Student: The target is addiction module toxin RelE: MRVISKATLVEFWLRHPASRQALQTWFEDAHHAQWKTPQDIKLRYASASFVAANRVVFNIKGNEFRLVVAVAYRFEALYIKFVGTHAQYDAIDAATVENQP

The starting minibinder is: DLLMKKMLDFVARALSGDQWLLAQFFEVLNIIDQIKKHPSKSARRRLRRATRRAARIVRRMKRKNRLAGRVAEMVVNMVLNQ

Here is the predicted structure of the unmutated complex.
């Protein structure tokens, strides 16, 4: 699927090197995936949480990092809304957080 | 739809330098599609708001790449008329 954008992940893992390998793996999985339904994601990422109509929360490197992604299944696009530590995630609302440039 | 997929691939390649604008575009497309697929008492109002947002996004896309913005506008109209 189209991931918008890898640069958001790269900028994060440069500041948080411990996240790099897990986020690179997630990116490659998502980029090559054709997730058509939430179940397709759940089959690959059993610990994923679904919030709001089209948002998914991924656990990255166990519980150390959180990744919030909005999914347009019909248009084969994923939007990185948030990437952060578990502590940073506790300060945001996954259903409404926006990733601004 | 294979035609729509090709049009979206063109838009994404043409505007690859502005990933935030592309995110806004795909998001508003998905909002319109969901409103059209799930009728409700508020759907007409929500669709008017989403359509106005799409028009603003398309205008910004046209300023960056006129052809890509025109193709994006065609996709919005295809989703609106489904």
């Amino acid at each position: 699927m189209r991931v918008i954008s890898k640069a958001t992940l790269v900028e994060f893992w440069l500041r948080h090197p411990a996240s790099r390998q897990a986020l690179q793996t997630w990116f490659e999985d998502a980029h090559h995936a054709q997730w058509k339904t939430p179940q397709d994601i759940k089959l690959r990422y059993a610990s994923a949480s679904f919030v709001a109509a089209n948002r998914v929360v991924f656990n990255i490197k166990g519980n150390e990092f959180r990744l919030v992604v909005a999914v347009a299944y019909r248009f084969e696009a994923l939007y990185i809304k948030f990437v952060g530590t578990h502590a940073q995630y506790d300060a945001i609302d996954a259903a409404t957080v926006e990733n601004q440039p | 739809d294979l035609l729509m997929k090709k049009m979206l691939d063109f838009v994404a390649r043409a505007l690859s330098g502005d990933q935030w604008l592309l995110a806004q575009f795909f998001e508003v497309l998905n909002i319109i599609d969901q409103i059209k697929k799930h009728p409700s008492k508020s759907a007409r109002r929500r669709l008017r708001r989403a359509t106005r947002r799409a028009a603003r996004i398309v205008r910004r896309m046209k300023r960056k790449n006129r052809l890509a913005g025109r193709v994006a506008e065609m996709v919005v109209n295809m989703v609106l008329n489904q």

All structures and binding outcomes here are predictions, untested by experiment.

True or false: with M7K/N30E, the binder binds less well than the starting design.

Tutor: True, predicted binding is weaker. Binder position 7 makes no lasting contact either way. On helix 2, N30 rests against the target's A72 and F75; E30 keeps A72 but trades F75 for a hydrogen bond to target N54. The start remains the parent, the design we build on.

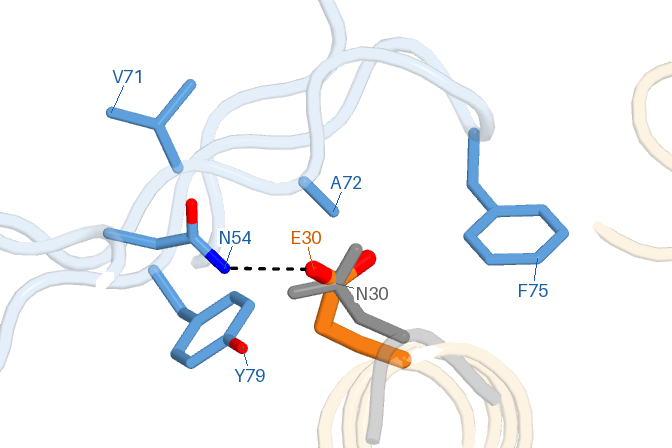
N30E near target N54, A72 and F75, with the old side chain gray, the new orange and target residues blue. Throughout, dashed lines are the polar contacts of just the one model drawn; a bond that most other predictions lack is treated as absent in the text.

Student: Would you keep A23E/N30E or drop it?

Tutor: Drop it; modelled binding suffers. In the parent, A23 on helix 2 grazes target I4 and Y79. The variant cannot be placed reliably, so its contacts offer no explanation.

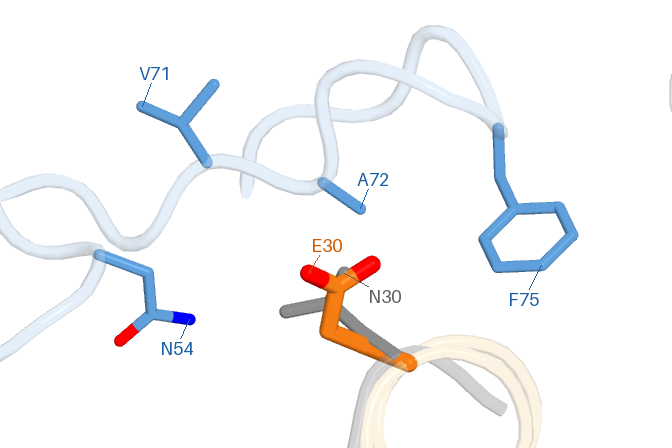
N30E with target N54, A72 and F75.

Student: Does D9Q/A12Q bind more tightly than the parent?

Tutor: No, predicted binding is far weaker. On helix 1, D9 forms a salt bridge with target R2, and A12 lies against that arginine. Losing the charge pair may matter, but the variant's placement is uncertain.

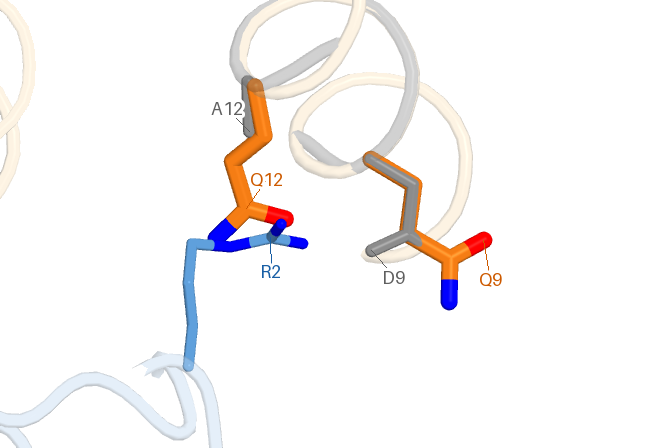
D9Q/A12Q near target R2, overlaid on the parent's pose.

Student: Is E27S a gain, a loss or neutral?

Tutor: A predicted loss. E27 on helix 2 pairs with target K81, while the short, neutral serine only brushes target Y79. The salt bridge apparently outweighs any repulsion from the target's nearby E98.

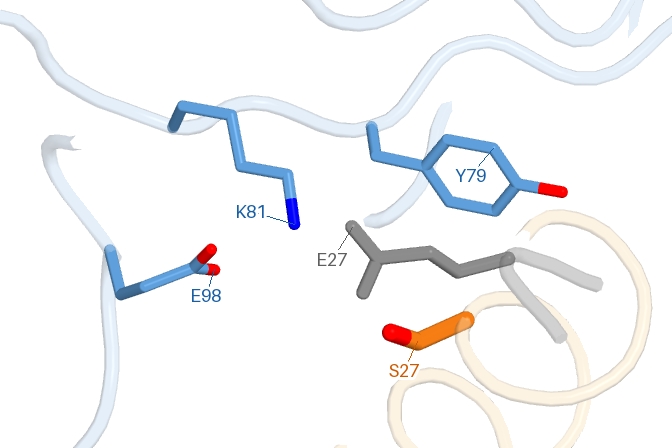
E27S with target Y79, K81 and E98.

Student: What does A23E alone do to affinity?

Tutor: It raises predicted affinity, giving a new parent. The longer side chain settles against target I4, which may help. The binder also shifts, gaining contacts such as M4 against target R74 while D9 and A12 lose their hold on target R2, so the cause may not be local.

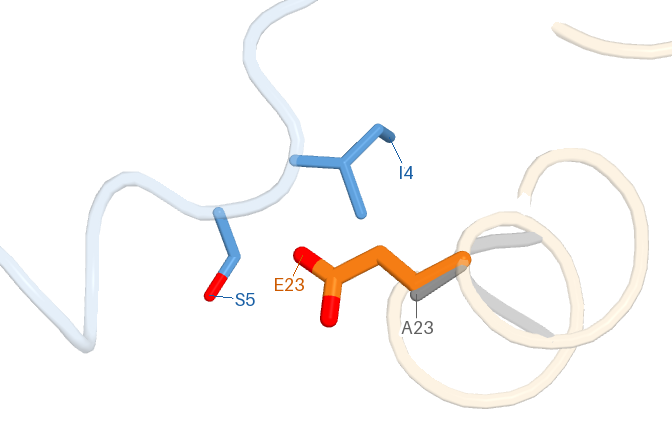
A23E near target I4 and S5, with the old binder overlaid on the new pose.

Student: True or false: L8A/Q34H binds less well than this parent.

Tutor: True, far less well in the prediction, with no dependable pose. L8 on helix 1 leans on target F75, whereas Q34 only skims target N54. Lost hydrophobic packing is a plausible cause, though neither swap is isolated.

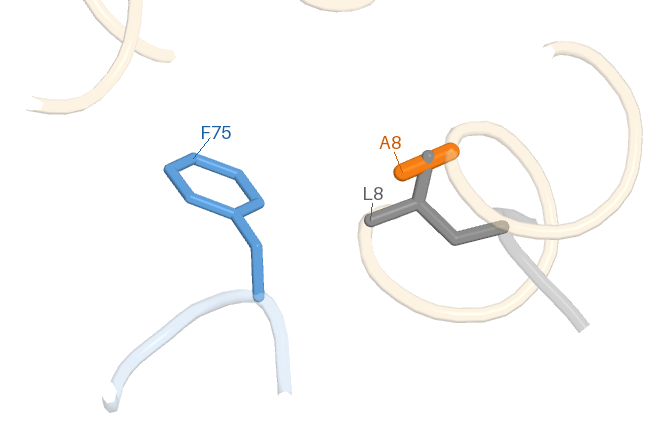
L8A beside target F75.

Student: Keep or drop A12V/E23T?

Tutor: Keep it as the parent; computed binding improves. Binder position 12 still only grazes target R2, while T23 lies against target Y79 where E23 met I4. The pose moves: D9 regains its salt bridge to target R2, K5 makes a backbone hydrogen bond with R2, and Q19 bonds to target S5. Either swap could be responsible.

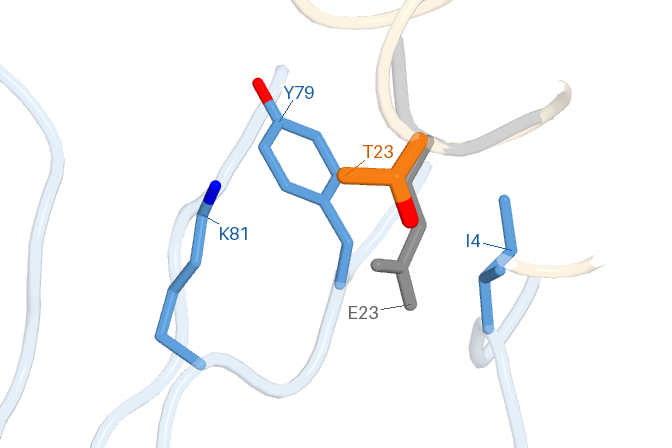
E23T near target I4, Y79 and K81, with the old binder overlaid on the new pose.

Student: Does T23A/R66L bind more tightly?

Tutor: No, binding is predicted to weaken. Position 66 on helix 4 has no stable contact before or after. A23 gives up target Y79 and scarcely reaches I4, and binder Q19 loses a hydrogen bond to target T8. Alanine may be too small here.

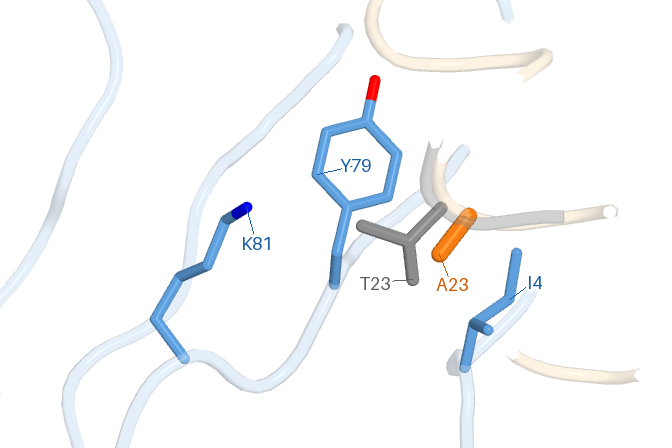
T23A with target I4, Y79 and K81.

Student: How would you label M4L/F26Y: gain, loss or neutral?

Tutor: A modelled loss. L4 still meets target F75, and Y26, like F26, sits among target I4, F75, A77 and Y79. Binder K5 loses its backbone bond with target R2. An added hydroxyl may suit this greasy patch poorly, but the contacts don't settle it.

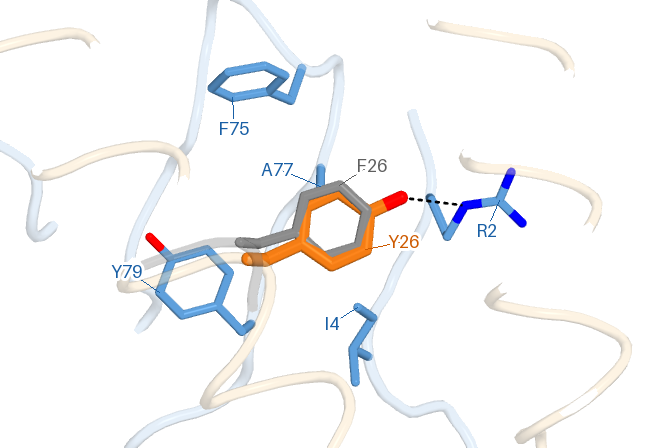
F26Y among target I4, F75, A77 and Y79.

Student: What does N30E/Q82D do to affinity?

Tutor: It sharply reduces predicted affinity. At the binder's tail, D82 turns a hydrogen bond with target R74 into a salt bridge, and E30 still touches target A72. However, Q19 loses target S5 and T8, and T23 loses target Y79, which may outweigh the new charge pair.

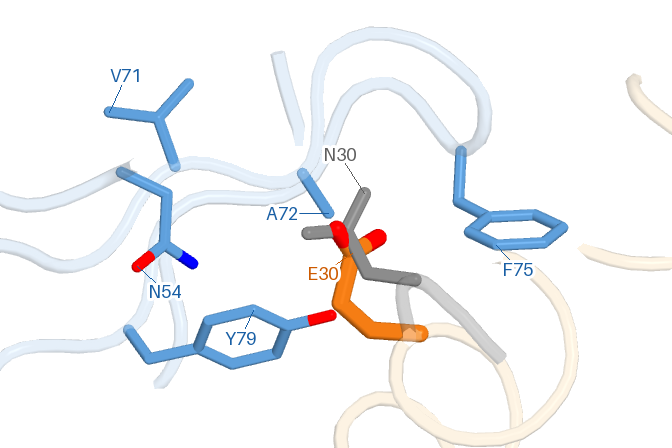
N30E near target A72, F75 and Y79.

Student: True or false: A55N weakens binding.

Tutor: False; it is expected to bind about as well. Neither residue at this helix 3 position steadily contacts the target. The parent keeps A55.

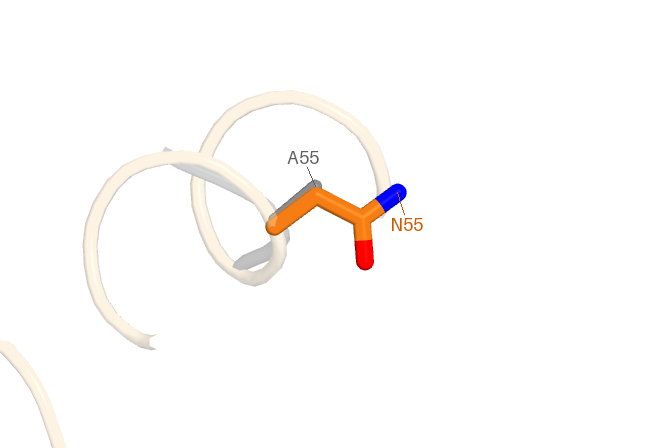
A55N, with no target residue close enough to draw.

Student: Would you keep L8V/E27K?

Tutor: Drop it; predicted binding suffers badly. The shorter V8 hardly reaches target F75. K27 loses target Y79 and the K81 salt bridge, meeting I4 instead, and in the shifted pose D9 parts from target R2. Both reduced packing and reversed charge could contribute.

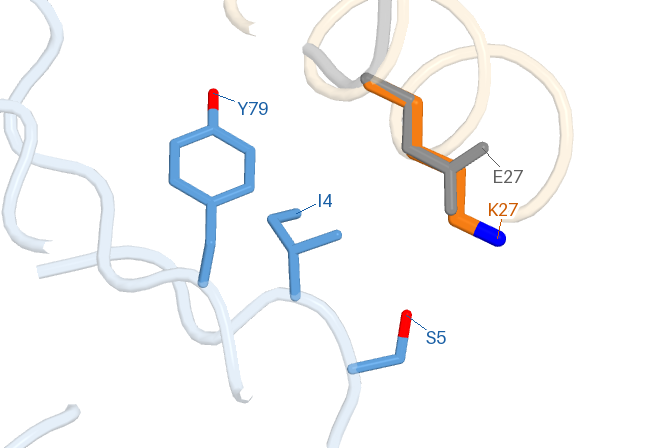
E27K near target I4, S5 and Y79, with the old binder overlaid on the new pose.

Student: Does K5Q/E27M bind more tightly than the parent?

Tutor: No, computed binding is much weaker. Q5 adds hydrogen bonds to target R2 and the R74 backbone, and M27 retains target Y79. But the salt bridges to target E76 and K81 vanish, suggesting that neutral contacts replace them poorly.

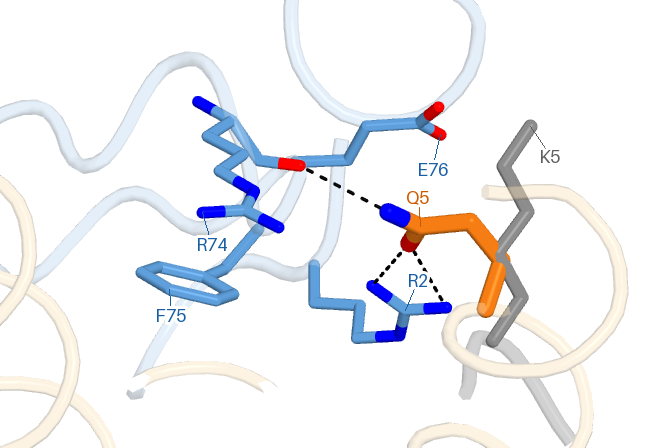
K5Q with target R2, R74 and E76.

Student: Gain, loss or neutral for W20H?

Tutor: A predicted loss. W20 on helix 2 rests on target Q100, while histidine makes no lasting contact, probably because its ring is smaller.

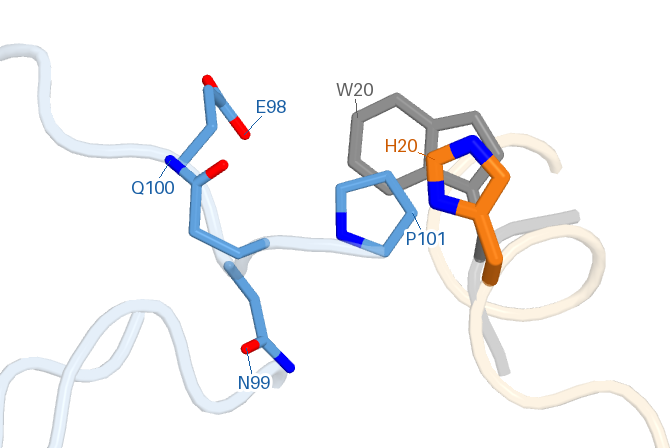
W20H near target N99, Q100 and P101.

Student: What does V12F/W20H do to affinity?

Tutor: It raises modelled affinity, and this becomes the parent. V12 only brushes target R2, but F12 spreads across R2, V3 and I4. H20 again lacks a steady partner. Since W20H alone hurts, the gain likely comes from the phenylalanine covering that strand.

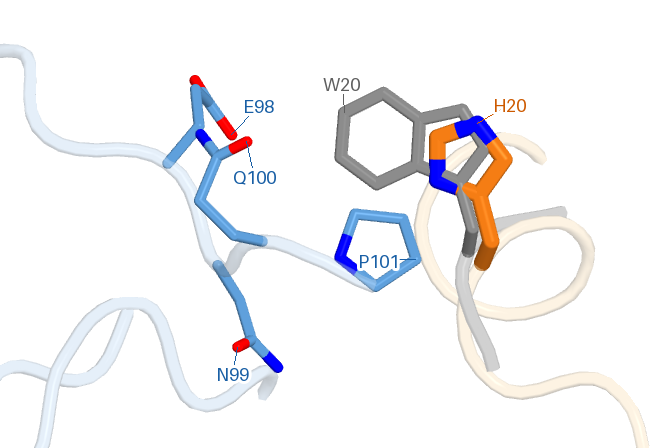
W20H alongside target E98, N99, Q100 and P101.

Student: True or false: K5N/K37W binds less well than that parent.

Tutor: True, by a wide predicted margin. W37 on helix 2 removes a positive charge near target R74 but makes little contact. N5 bonds to that arginine's backbone yet loses the salt bridge to target E76, and Q19 releases target S5 and T8. Those losses may dominate.

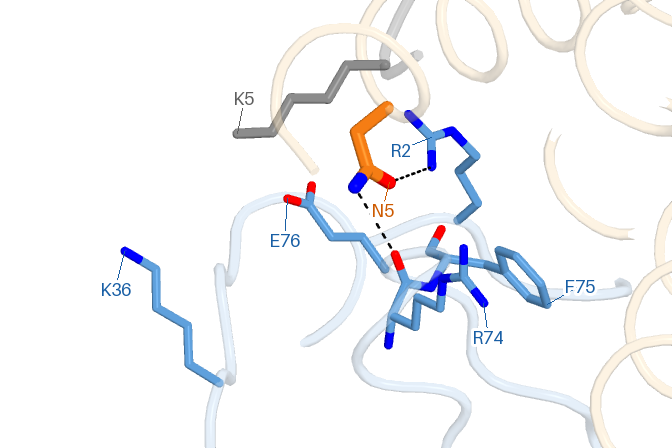
K5N with target R2, K36, R74 and E76.

Student: Keep or drop N30E by itself?

Tutor: Drop it; expected binding falls steeply. E30 leaves target A72 for Y79 and a salt bridge with K81, while F12 loses target V3 and I4, and Q19 loses target S5. Glutamate here seems to cost more in existing contacts than it adds.

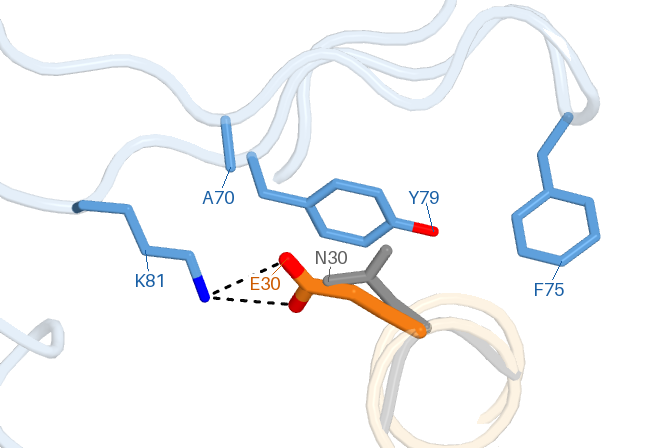
N30E near target F75, Y79 and K81, with the old binder overlaid on the new pose.

Student: Does K5N/N30E bind more tightly?

Tutor: No, predicted binding is far weaker. N5 forfeits the salt bridge to target E76, E30 again pairs with target K81, and the pose shifts, with F12 slipping off target V3 and I4. N5 evidently fails to rescue E30.

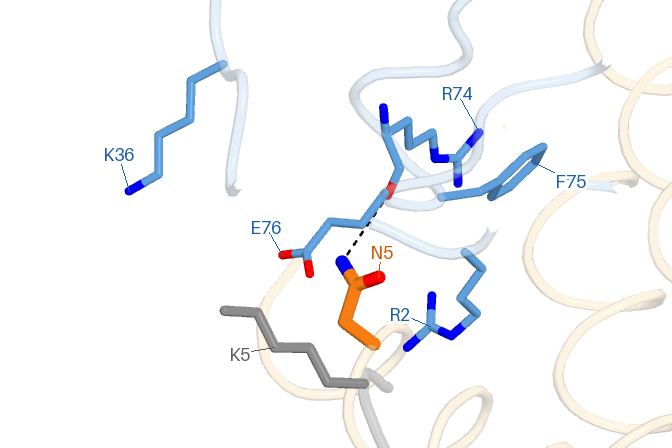
K5N near target R2, R74 and E76.

Student: Which design is best overall, and what does this target want?

Tutor: The best carries A12F/W20H/A23T and has a confidently modelled interface, with predicted binding far better than the start: DLLMKKMLDFVFRALSGDQHLLTQFFEVLNIIDQIKKHPSKSARRRLRRATRRAARIVRRMKRKNRLAGRVAEMVVNMVLNQ

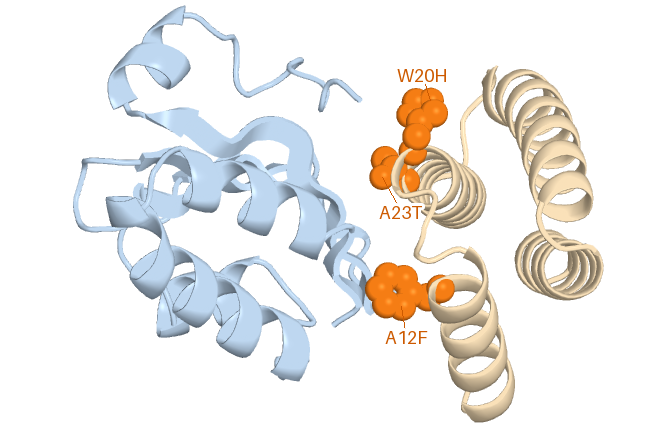
The final complex, with the target pale blue, the binder pale orange and the A12F/W20H/A23T side chains as orange spheres.

Tutor: The predictions favor a hydrophobic center: binder M4, L8, F26, L29 and V79 around target F75, a phenylalanine at 12 across target R2, V3 and I4, and a threonine at 23 against target Y79.

Around it, they favor complementary charges, pairing binder K5, D9, E27 and D33 with target E76, R2, K81 and R74 respectively, plus hydrogen bonds from Q19 to target S5 and T8. Some of these roles rest on modelled contacts alone, and H20 appears to be a passenger.

They argue against glutamate at binder position 30 and against removing the acid at 27. Less certainly, since those swaps come in pairs, they disfavor shrinking L8, neutralizing K5 or D9, and putting tyrosine at 26. A new salt bridge brings no predicted benefit here when established contacts are lost along with it.